# Mutations at the interface of a minibinder with UPF0201 protein FFONT_1142

A threonine in a loop near the N terminus marks the binding site on UPF0201 protein FFONT_1142, from Thermoprotei. The starting design, a 63-residue helical minibinder, gathers around this threonine and extends across neighbouring helices and loops. All structures and binding outcomes described here come from computation rather than measurement.

Target sequence: MEIPVKPTESEKNLALLVEKIMEPEEIYSEDLGIEKKIVARSKCISSLKKMHYLLRSERILDSARRYLKEGVADKMIVVMLHKQALAAGRISFVSEERESPLGAVKLYIYHDNPHDVIDWLAPPTRKGRPVFERGVPEPDCY

Starting binder sequence: MSEAMREILRRHLSRFSEEEQEELIRSFDVLFRMIRAADEDGSKSDEEIFDEVMRIALPLLAA

The two are predicted to dock like this:
Amino acid sequence: MEIPVKPTESEKNLALLVEKIMEPEEIYSEDLGIEKKIVARSKCISSLKKMHYLLRSERILDSARRYLKEGVADKMIVVMLHKQALAAGRISFVSEERESPLGAVKLYIYHDNPHDVIDWLAPPTRKGRPVFERGVPEPDCY
Amino acid sequence: MSEAMREILRRHLSRFSEEEQEELIRSFDVLFRMIRAADEDGSKSDEEIFDEVMRIALPLLAA
């Protein structure tokens, strides 16, 4: 998970956004000169249980499934989230970084079977309800 | 957001450049609109939403 840090923003307080989506094993900042970002990492897919819960409580499974599928490249899922929506405790997907003022939150999910991860996070729905629920796909951790 | 709310916000942003203030005002306005849209009941006044925006976004600013 990566959070861009603008010069007008507090790194310390932006780091608190990580725990709204995931449970990090490691969190640090990178200063790349022209940009700075917070990086949060976990080896385990199950670290995303907060995201799993939020997608259901916000009733956005259909939208989330579409964004997640579009974000697949090989064994990686890449999606962008609206930074300030996350600060307000809500998940909002964006297609372009500019749709999120002050930069977009980027979520990178690696798995041997990325579509199984998508089925865990955002299963297909009927009448707004998931057709099925599954557990975290193995392996959970790398 | 109203122009009055934008003026209040600018007072909180005076430590930043004018260009930075414009970017921040745009970001606060987007958050305002998002909270307005999420208020399904329409129970929140514009002032209540602005107060919520300030509560969420001001702490994210650099000192």
């Amino acid at each position: 998970m990566e959070i861009p840090v603008k010069p007008t923003e507090s790194e310390k307080n932006l780091a608190l956004l990580v725990e709204k989506i995931m449970e990090p094993e490691e969190i640090y900042s990178e200063d790349l000169g022209i940009e700075k970002k917070i990086v949060a990492r976990s080896k385990c897919i199950s670290s995303l249980k907060k995201m799993h819960y939020l997608l259901r409580s916000e009733r956005i499974l259909d939208s989330a499934r579409r964004y997640l599928k579009e974000g697949v490249a090989d064994k990686m899922i890449v999606v962008m989230l609206h930074k300030q929506a996350l600060a307000a405790g809500r998940i909002s997907f964006v297609s372009e970084e500019r749709e999120s003022p002050l930069g977009a939150v980027k979520l990178y999910i690696y798995h041997d079977n990325p579509h199984d991860v998508i089925d865990w996070l955002a299963p297909p729905t009927r009448k707004g309800r998931p057709v099925f629920e599954r557990g975290v796909p193995e392996p959970d951790c790398y | 957001m109203s122009e009055a709310m934008r003026e209040i916000l600018r007072r909180h942003l005076s430590r930043f450049s004018e260009e930075e203030q414009e970017e921040l005002i745009r970001s606060f306005d987007v958050l305002f609109r998002m909270i307005r849209a999420a208020d399904e009941d329409g129970s929140k006044s514009d002032e209540e939403i602005f107060d919520e925006v300030m509560r969420i976004a001001l702490p994210l600013l650099a000192a």

The binder's second helix runs from target Thr8 past Leu102 and Pro101 to His82, Gln84 and Ala85. Its third helix meets target Ala87, Ala88, Asn13 and Leu14. Every mutation is in the binder, and each variant is compared with its parent, the best design up to that point.

## Leu31Phe + Met34Pro

In the second helix, Leu31 rests against target Gln84, and Met34 against target His82 and Ala85. Replacing both gives a predicted loss, and the variant cannot be placed reliably on the target. Proline lacks the amide hydrogen that a helix needs and may distort this one, although the phenylalanine could also be responsible.

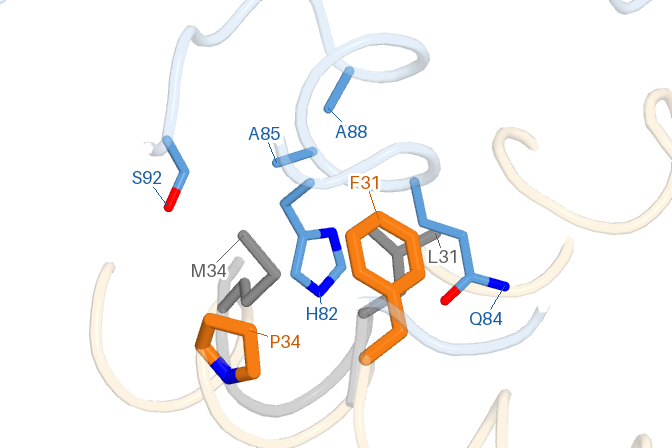
Leu31Phe + Met34Pro near target His82, Gln84 and Ala85, with old side chains in gray, new ones in orange and target residues in blue. Each close-up shows one of several predicted models, with close polar atoms joined by dashes; the text goes by what most predictions agree on, which may be fewer bonds.

## Leu60His

Leu60, in the third helix, contacts target Asn13 and Leu14 and forms a backbone-to-backbone hydrogen bond with Ser10. Histidine here is predicted to be harmful. No dependable binding arrangement emerges, perhaps because a polar ring is a poor partner for the target's leucine.

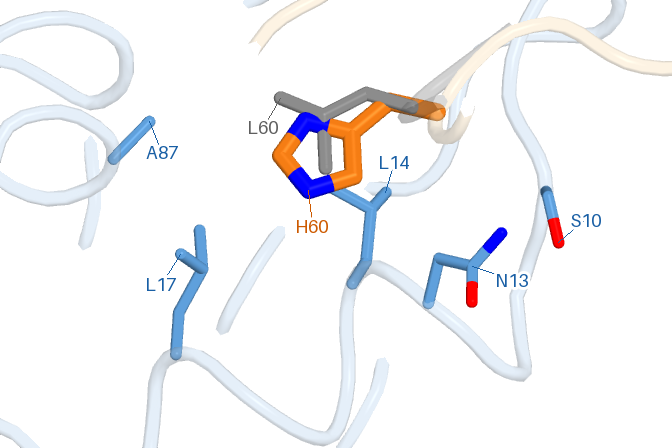
Leu60His beside target Ser10, Asn13 and Leu14.

## Ala38Lys

Ala38, in the second helix, only grazes target Arg90. The mutation is predicted to be harmless, with no real benefit either. Lysine lies against the arginine, and repulsion between their positive charges may cancel the value of the added contact.

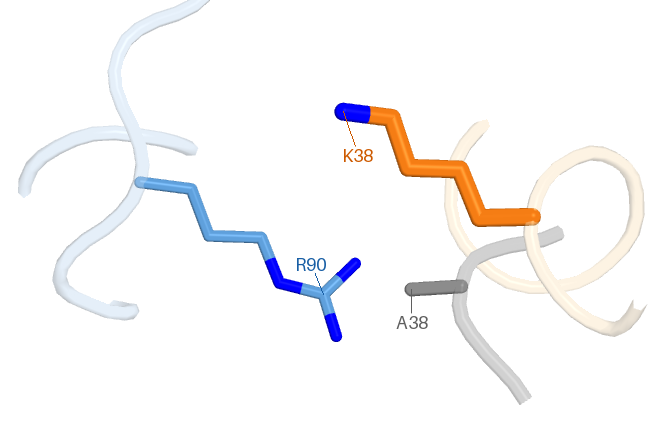
Ala38Lys beside target Arg90.

## Ala57Leu

From the third helix, Ala57 scarcely reaches target Gln84. Leucine brings a large predicted gain. It settles against the glutamine, while binder Ser27 gains a backbone hydrogen bond to that same residue. The longer nonpolar side chain probably fills space that alanine leaves empty. This variant becomes the parent.

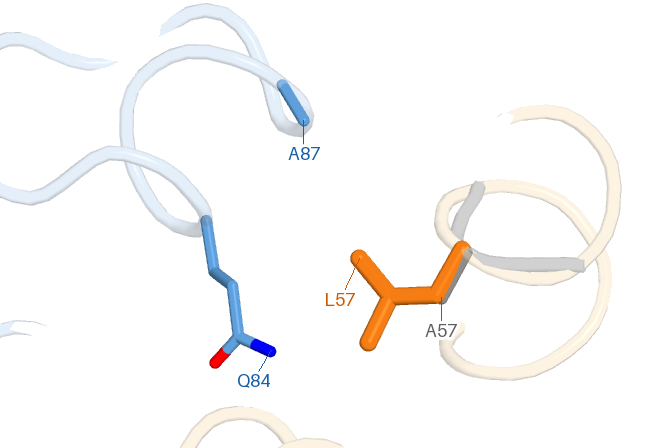
Ala57Leu near target Gln84 and Ala87.

## Phe16Gln

Phe16 sits in the loop before the second helix and leans on target Thr8. A large predicted loss follows its replacement, and the binder's position becomes uncertain. The aromatic ring likely covers the threonine in a way that a flexible, polar side chain cannot.

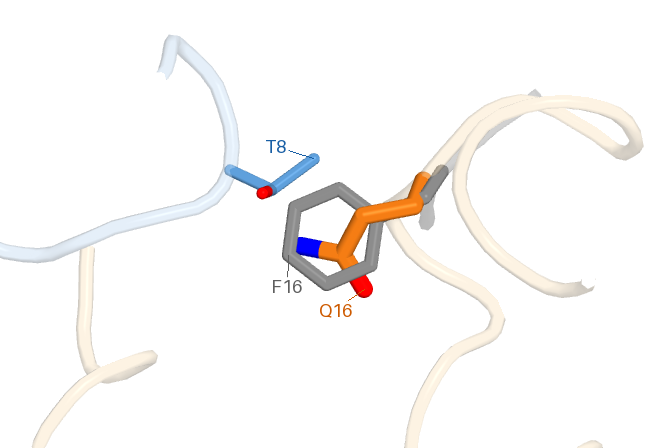
Phe16Gln near target Thr8, with the variant laid onto the parent's pose.

## Leu24Met

Leu24, in the second helix, also contacts target Thr8. Though conservative, this mutation is predicted to be very harmful. Methionine touches both Thr8 and Leu102 of the target, while binder Ser27 trades its backbone hydrogen bond to Gln84 for simple contact. These shifts hardly explain so large a loss, but leucine's branched shape may matter.

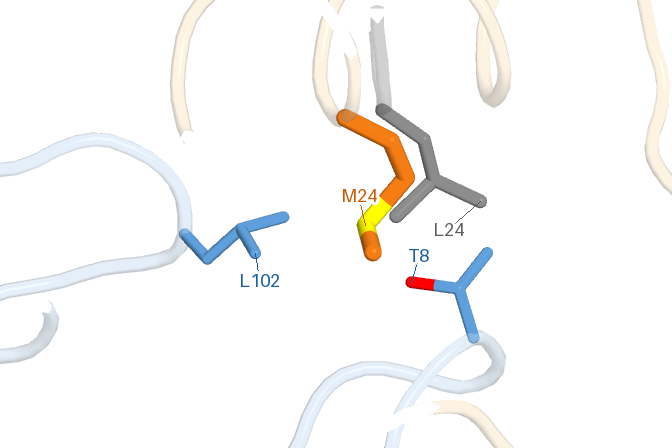
Leu24Met beside target Thr8 and Leu102.

## Leu31Asn

Leu31 presents a nonpolar surface to target Gln84. With asparagine in its place, the result is a predicted loss. The new amide hydrogen-bonds to the glutamine, but binder Ser27 loses its backbone bond to that residue and its contact with target Leu102. The polar interaction apparently fails to repay the lost packing.

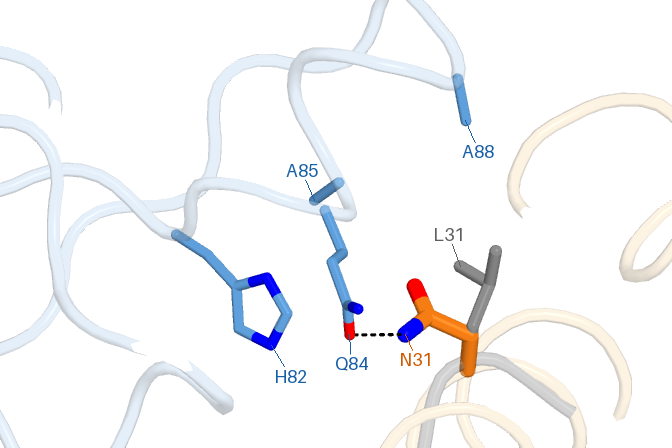
Leu31Asn near target Gln84, Ala85 and Ala88.

## Glu23Phe

Glu23, in the second helix, lies alongside target Leu102. Phenylalanine is predicted to be harmful. The ring keeps that contact, but binder Ser27 no longer reaches the leucine, suggesting that extra hydrophobic bulk disturbs the local fit.

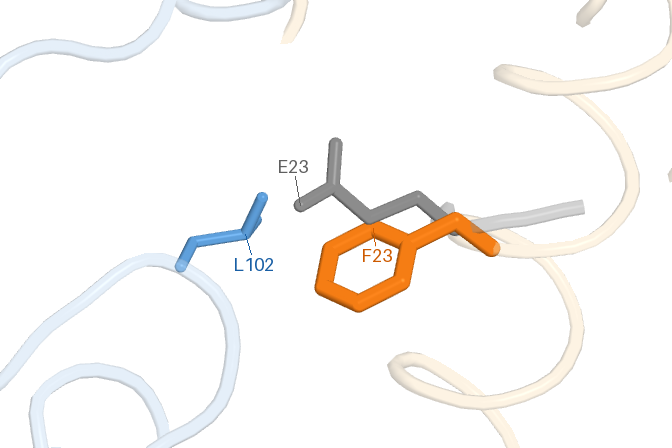
Glu23Phe beside target Leu102.

## Glu20Lys

Glu20, early in the second helix, touches target Thr8. Reversing its charge produces a large predicted loss and leaves no well-defined complex. Positive charge may be unwelcome beside this target loop, which includes Lys6, though the contacts do not establish the cause.

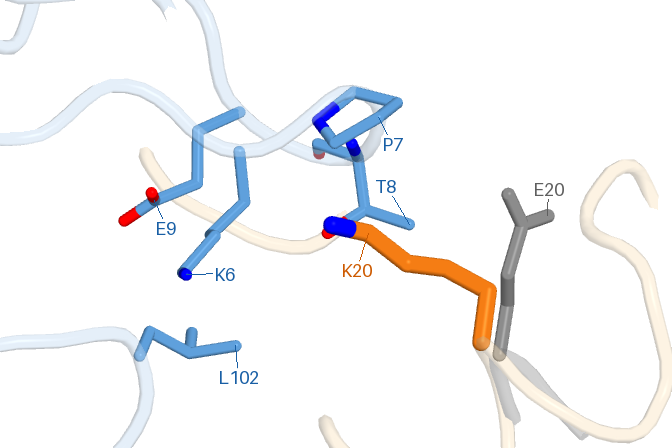
Glu20Lys near target Lys6, Thr8 and Glu9, with the variant laid onto the parent's pose.

## Met34Phe

Met34 spans target His82 and Ala85. Predicted binding is essentially unchanged by phenylalanine. The ring keeps Ala85 and exchanges His82 for Arg90, while binder Ser27 contacts Gln84 without its backbone hydrogen bond. The position seems to accept either large nonpolar residue, and the parent keeps methionine.

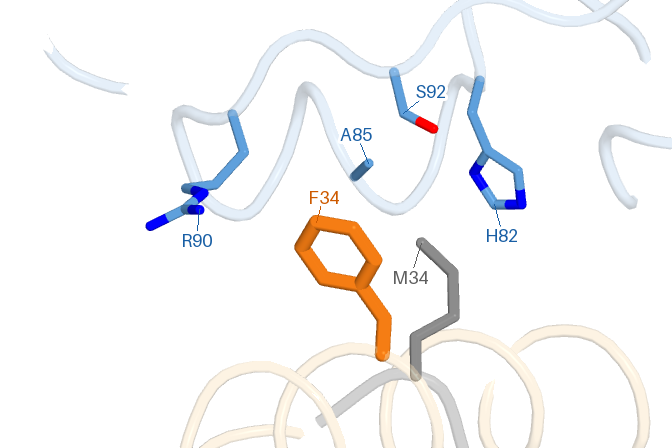
Met34Phe near target His82, Ala85 and Arg90.

## Glu23Lys

Here Glu23, the neighbour of target Leu102, takes the opposite charge. The outcome is a predicted loss. Lysine still touches the leucine, and binder Ser27 again keeps contact with target Gln84 but loses the backbone bond. Since both lysine and phenylalanine reach Leu102, that contact alone seems not to explain the preference for glutamate.

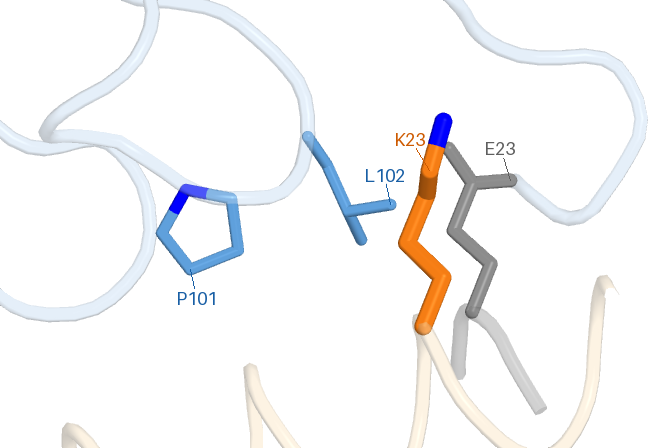
Glu23Lys near target Pro101 and Leu102.

## Leu60Asn

Leu60 lies against target Asn13 and Leu14, with its backbone bonded to Ser10. Asparagine is predicted to be very harmful, and the binder finds no convincing placement. Together with the histidine variant, this suggests a need for a nonpolar side chain, even though either replacement could in principle make the backbone bond.

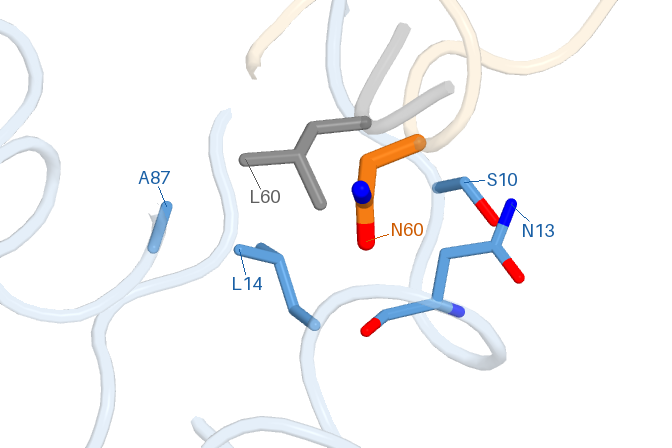
Leu60Asn near target Ser10, Asn13 and Leu14, with the variant laid onto the parent's pose.

## Glu20Lys + Glu23Asn

These glutamates contact target Thr8 and Leu102, respectively. Changing them together gives a large predicted loss, with the arrangement of the complex unresolved. Glu20Lys does much the same alone, so the effect of the asparagine cannot be judged.

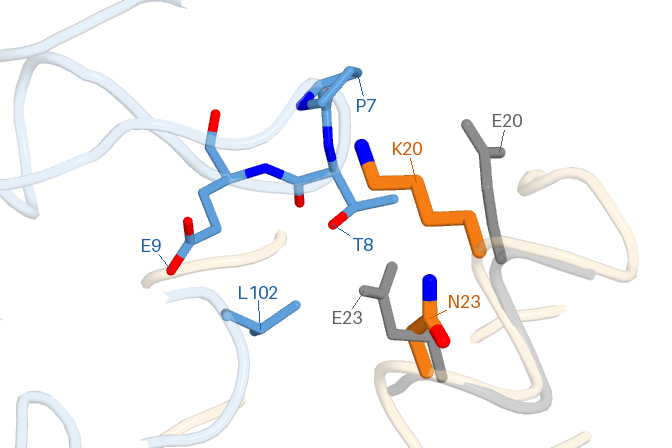
Glu20Lys + Glu23Asn near target Thr8 and Leu102, with the variant laid onto the parent's pose.

## Leu57Asn

The introduced Leu57 sits against target Gln84. Exchanging it for asparagine causes a large predicted loss. Like the original alanine, asparagine only brushes the glutamine, which supports the inference that leucine helps by filling space with nonpolar surface.

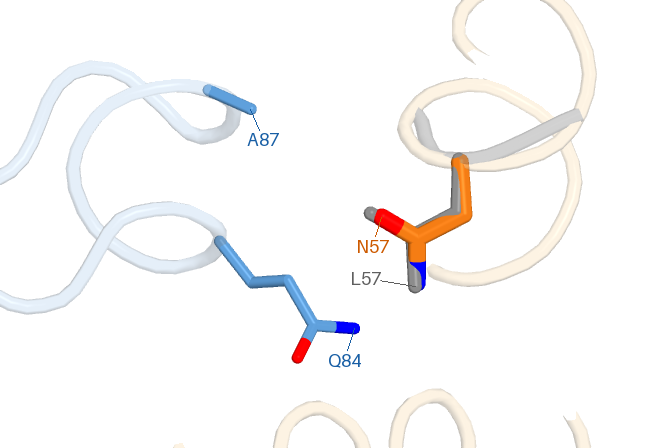
Leu57Asn near target Gln84 and Ala87.

## Phe28Leu

Phe28, in the second helix, makes only marginal contact with target Gln84. Leucine is predicted to be very harmful, and no reliable complex is obtained. So faint a contact does not explain the loss; the ring may instead support the binder's own core.

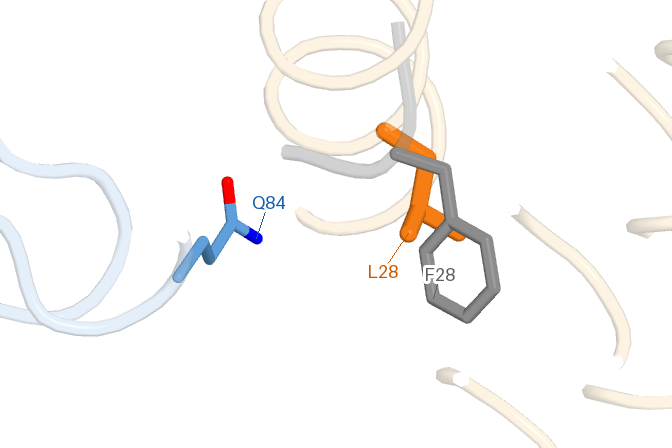
Phe28Leu near target Gln84, with the variant laid onto the parent's pose.

## Glu20Gln

Glu20, against target Thr8, now loses its charge while keeping nearly the same shape. The result is a predicted gain. Glutamine preserves the Thr8 contact, and binder Ser27 touches target Gln84 without the backbone hydrogen bond, which is therefore apparently dispensable. Given the lysine result, a neutral side chain may suit this loop better than either charge. This variant becomes the parent.

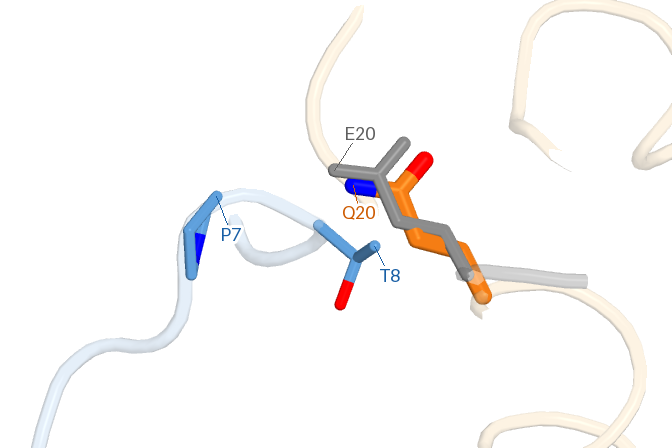
Glu20Gln beside target Pro7 and Thr8.

## Val30Ser + Ile35Leu

In the second helix, Val30 contacts target Pro101, whereas Ile35 has no consistent partner on the target. The pair is predicted to be helpful. Ser30 retains Pro101 and adds a hydrogen bond to target His82, and Leu35 just reaches target Arg90. The new bond is a plausible cause, but neither mutation is tested alone. Both pass into the next parent.

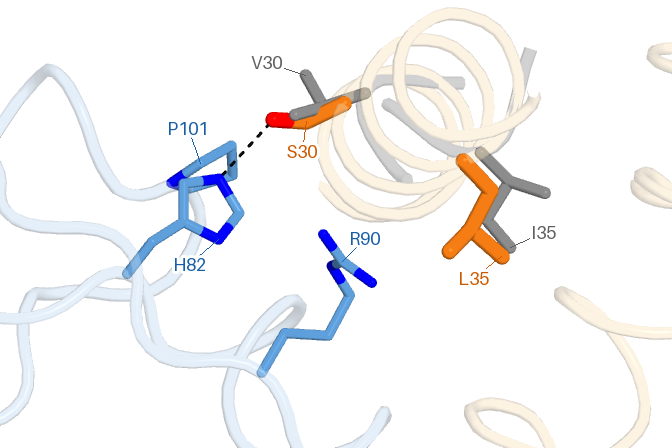
Val30Ser + Ile35Leu near target His82, Arg90 and Pro101.

## Ala38Ile + Pro59Gln

Ala38 lightly touches target Arg90, and the backbone of Pro59, in the third helix, hydrogen-bonds to target Asn13. Together the mutations give a large predicted loss. Ile38 contacts the arginine, Gln59 keeps the backbone bond, and binder Ser27 exchanges packing against target Gln84 for a hydrogen bond. However, binder Ser30 loses its bond to His82, and Leu24 its contact with Leu102. The second helix may have shifted, though neither mutation can be singled out.

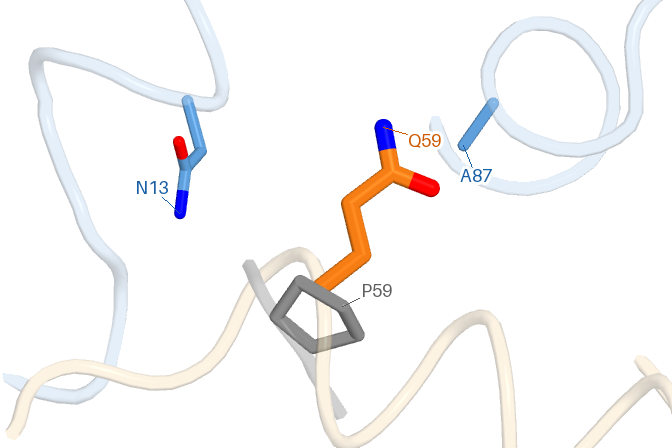
Pro59Gln near target Asn13 and Ala87.

## The resulting design and what the target favors

The best design carries Glu20Gln + Val30Ser + Ile35Leu + Ala57Leu. It shows a large predicted gain over the starting design, and its interface is modelled with confidence.

Final binder sequence: MSEAMREILRRHLSRFSEEQQEELIRSFDSLFRMLRAADEDGSKSDEEIFDEVMRILLPLLAA

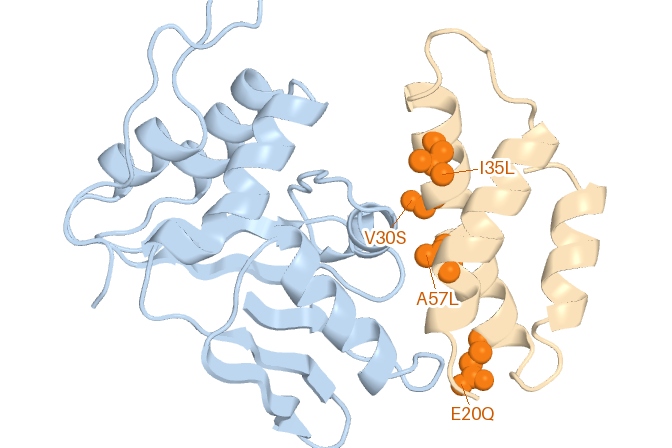
The final complex, with the target in pale blue, the binder in pale orange and side chains that differ from the start as orange spheres.

The predictions favor well-fitted nonpolar side chains at the main contacts: binder Phe16 and Leu24 against target Thr8, Leu31 and Leu57 against target Gln84, and Leu60 against target Asn13 and Leu14. Position 34, beside target Ala85, accepts methionine or phenylalanine, and Phe28 is best retained despite its slight contact. Backbone hydrogen bonds from binder residues 59, 60 and 62 to target Asn13, Ser10 and Thr8 complete the modelled interface.

Polar side chains are favored at particular places: neutral glutamine at binder position 20, glutamate at 23 and, in combination with Leu35, serine at 30, within reach of target His82. The predictions argue against lysine at 20 or 23, phenylalanine at 23, methionine at 24, and polar replacements at 16, 31, 57 or 60, even where a new hydrogen bond forms.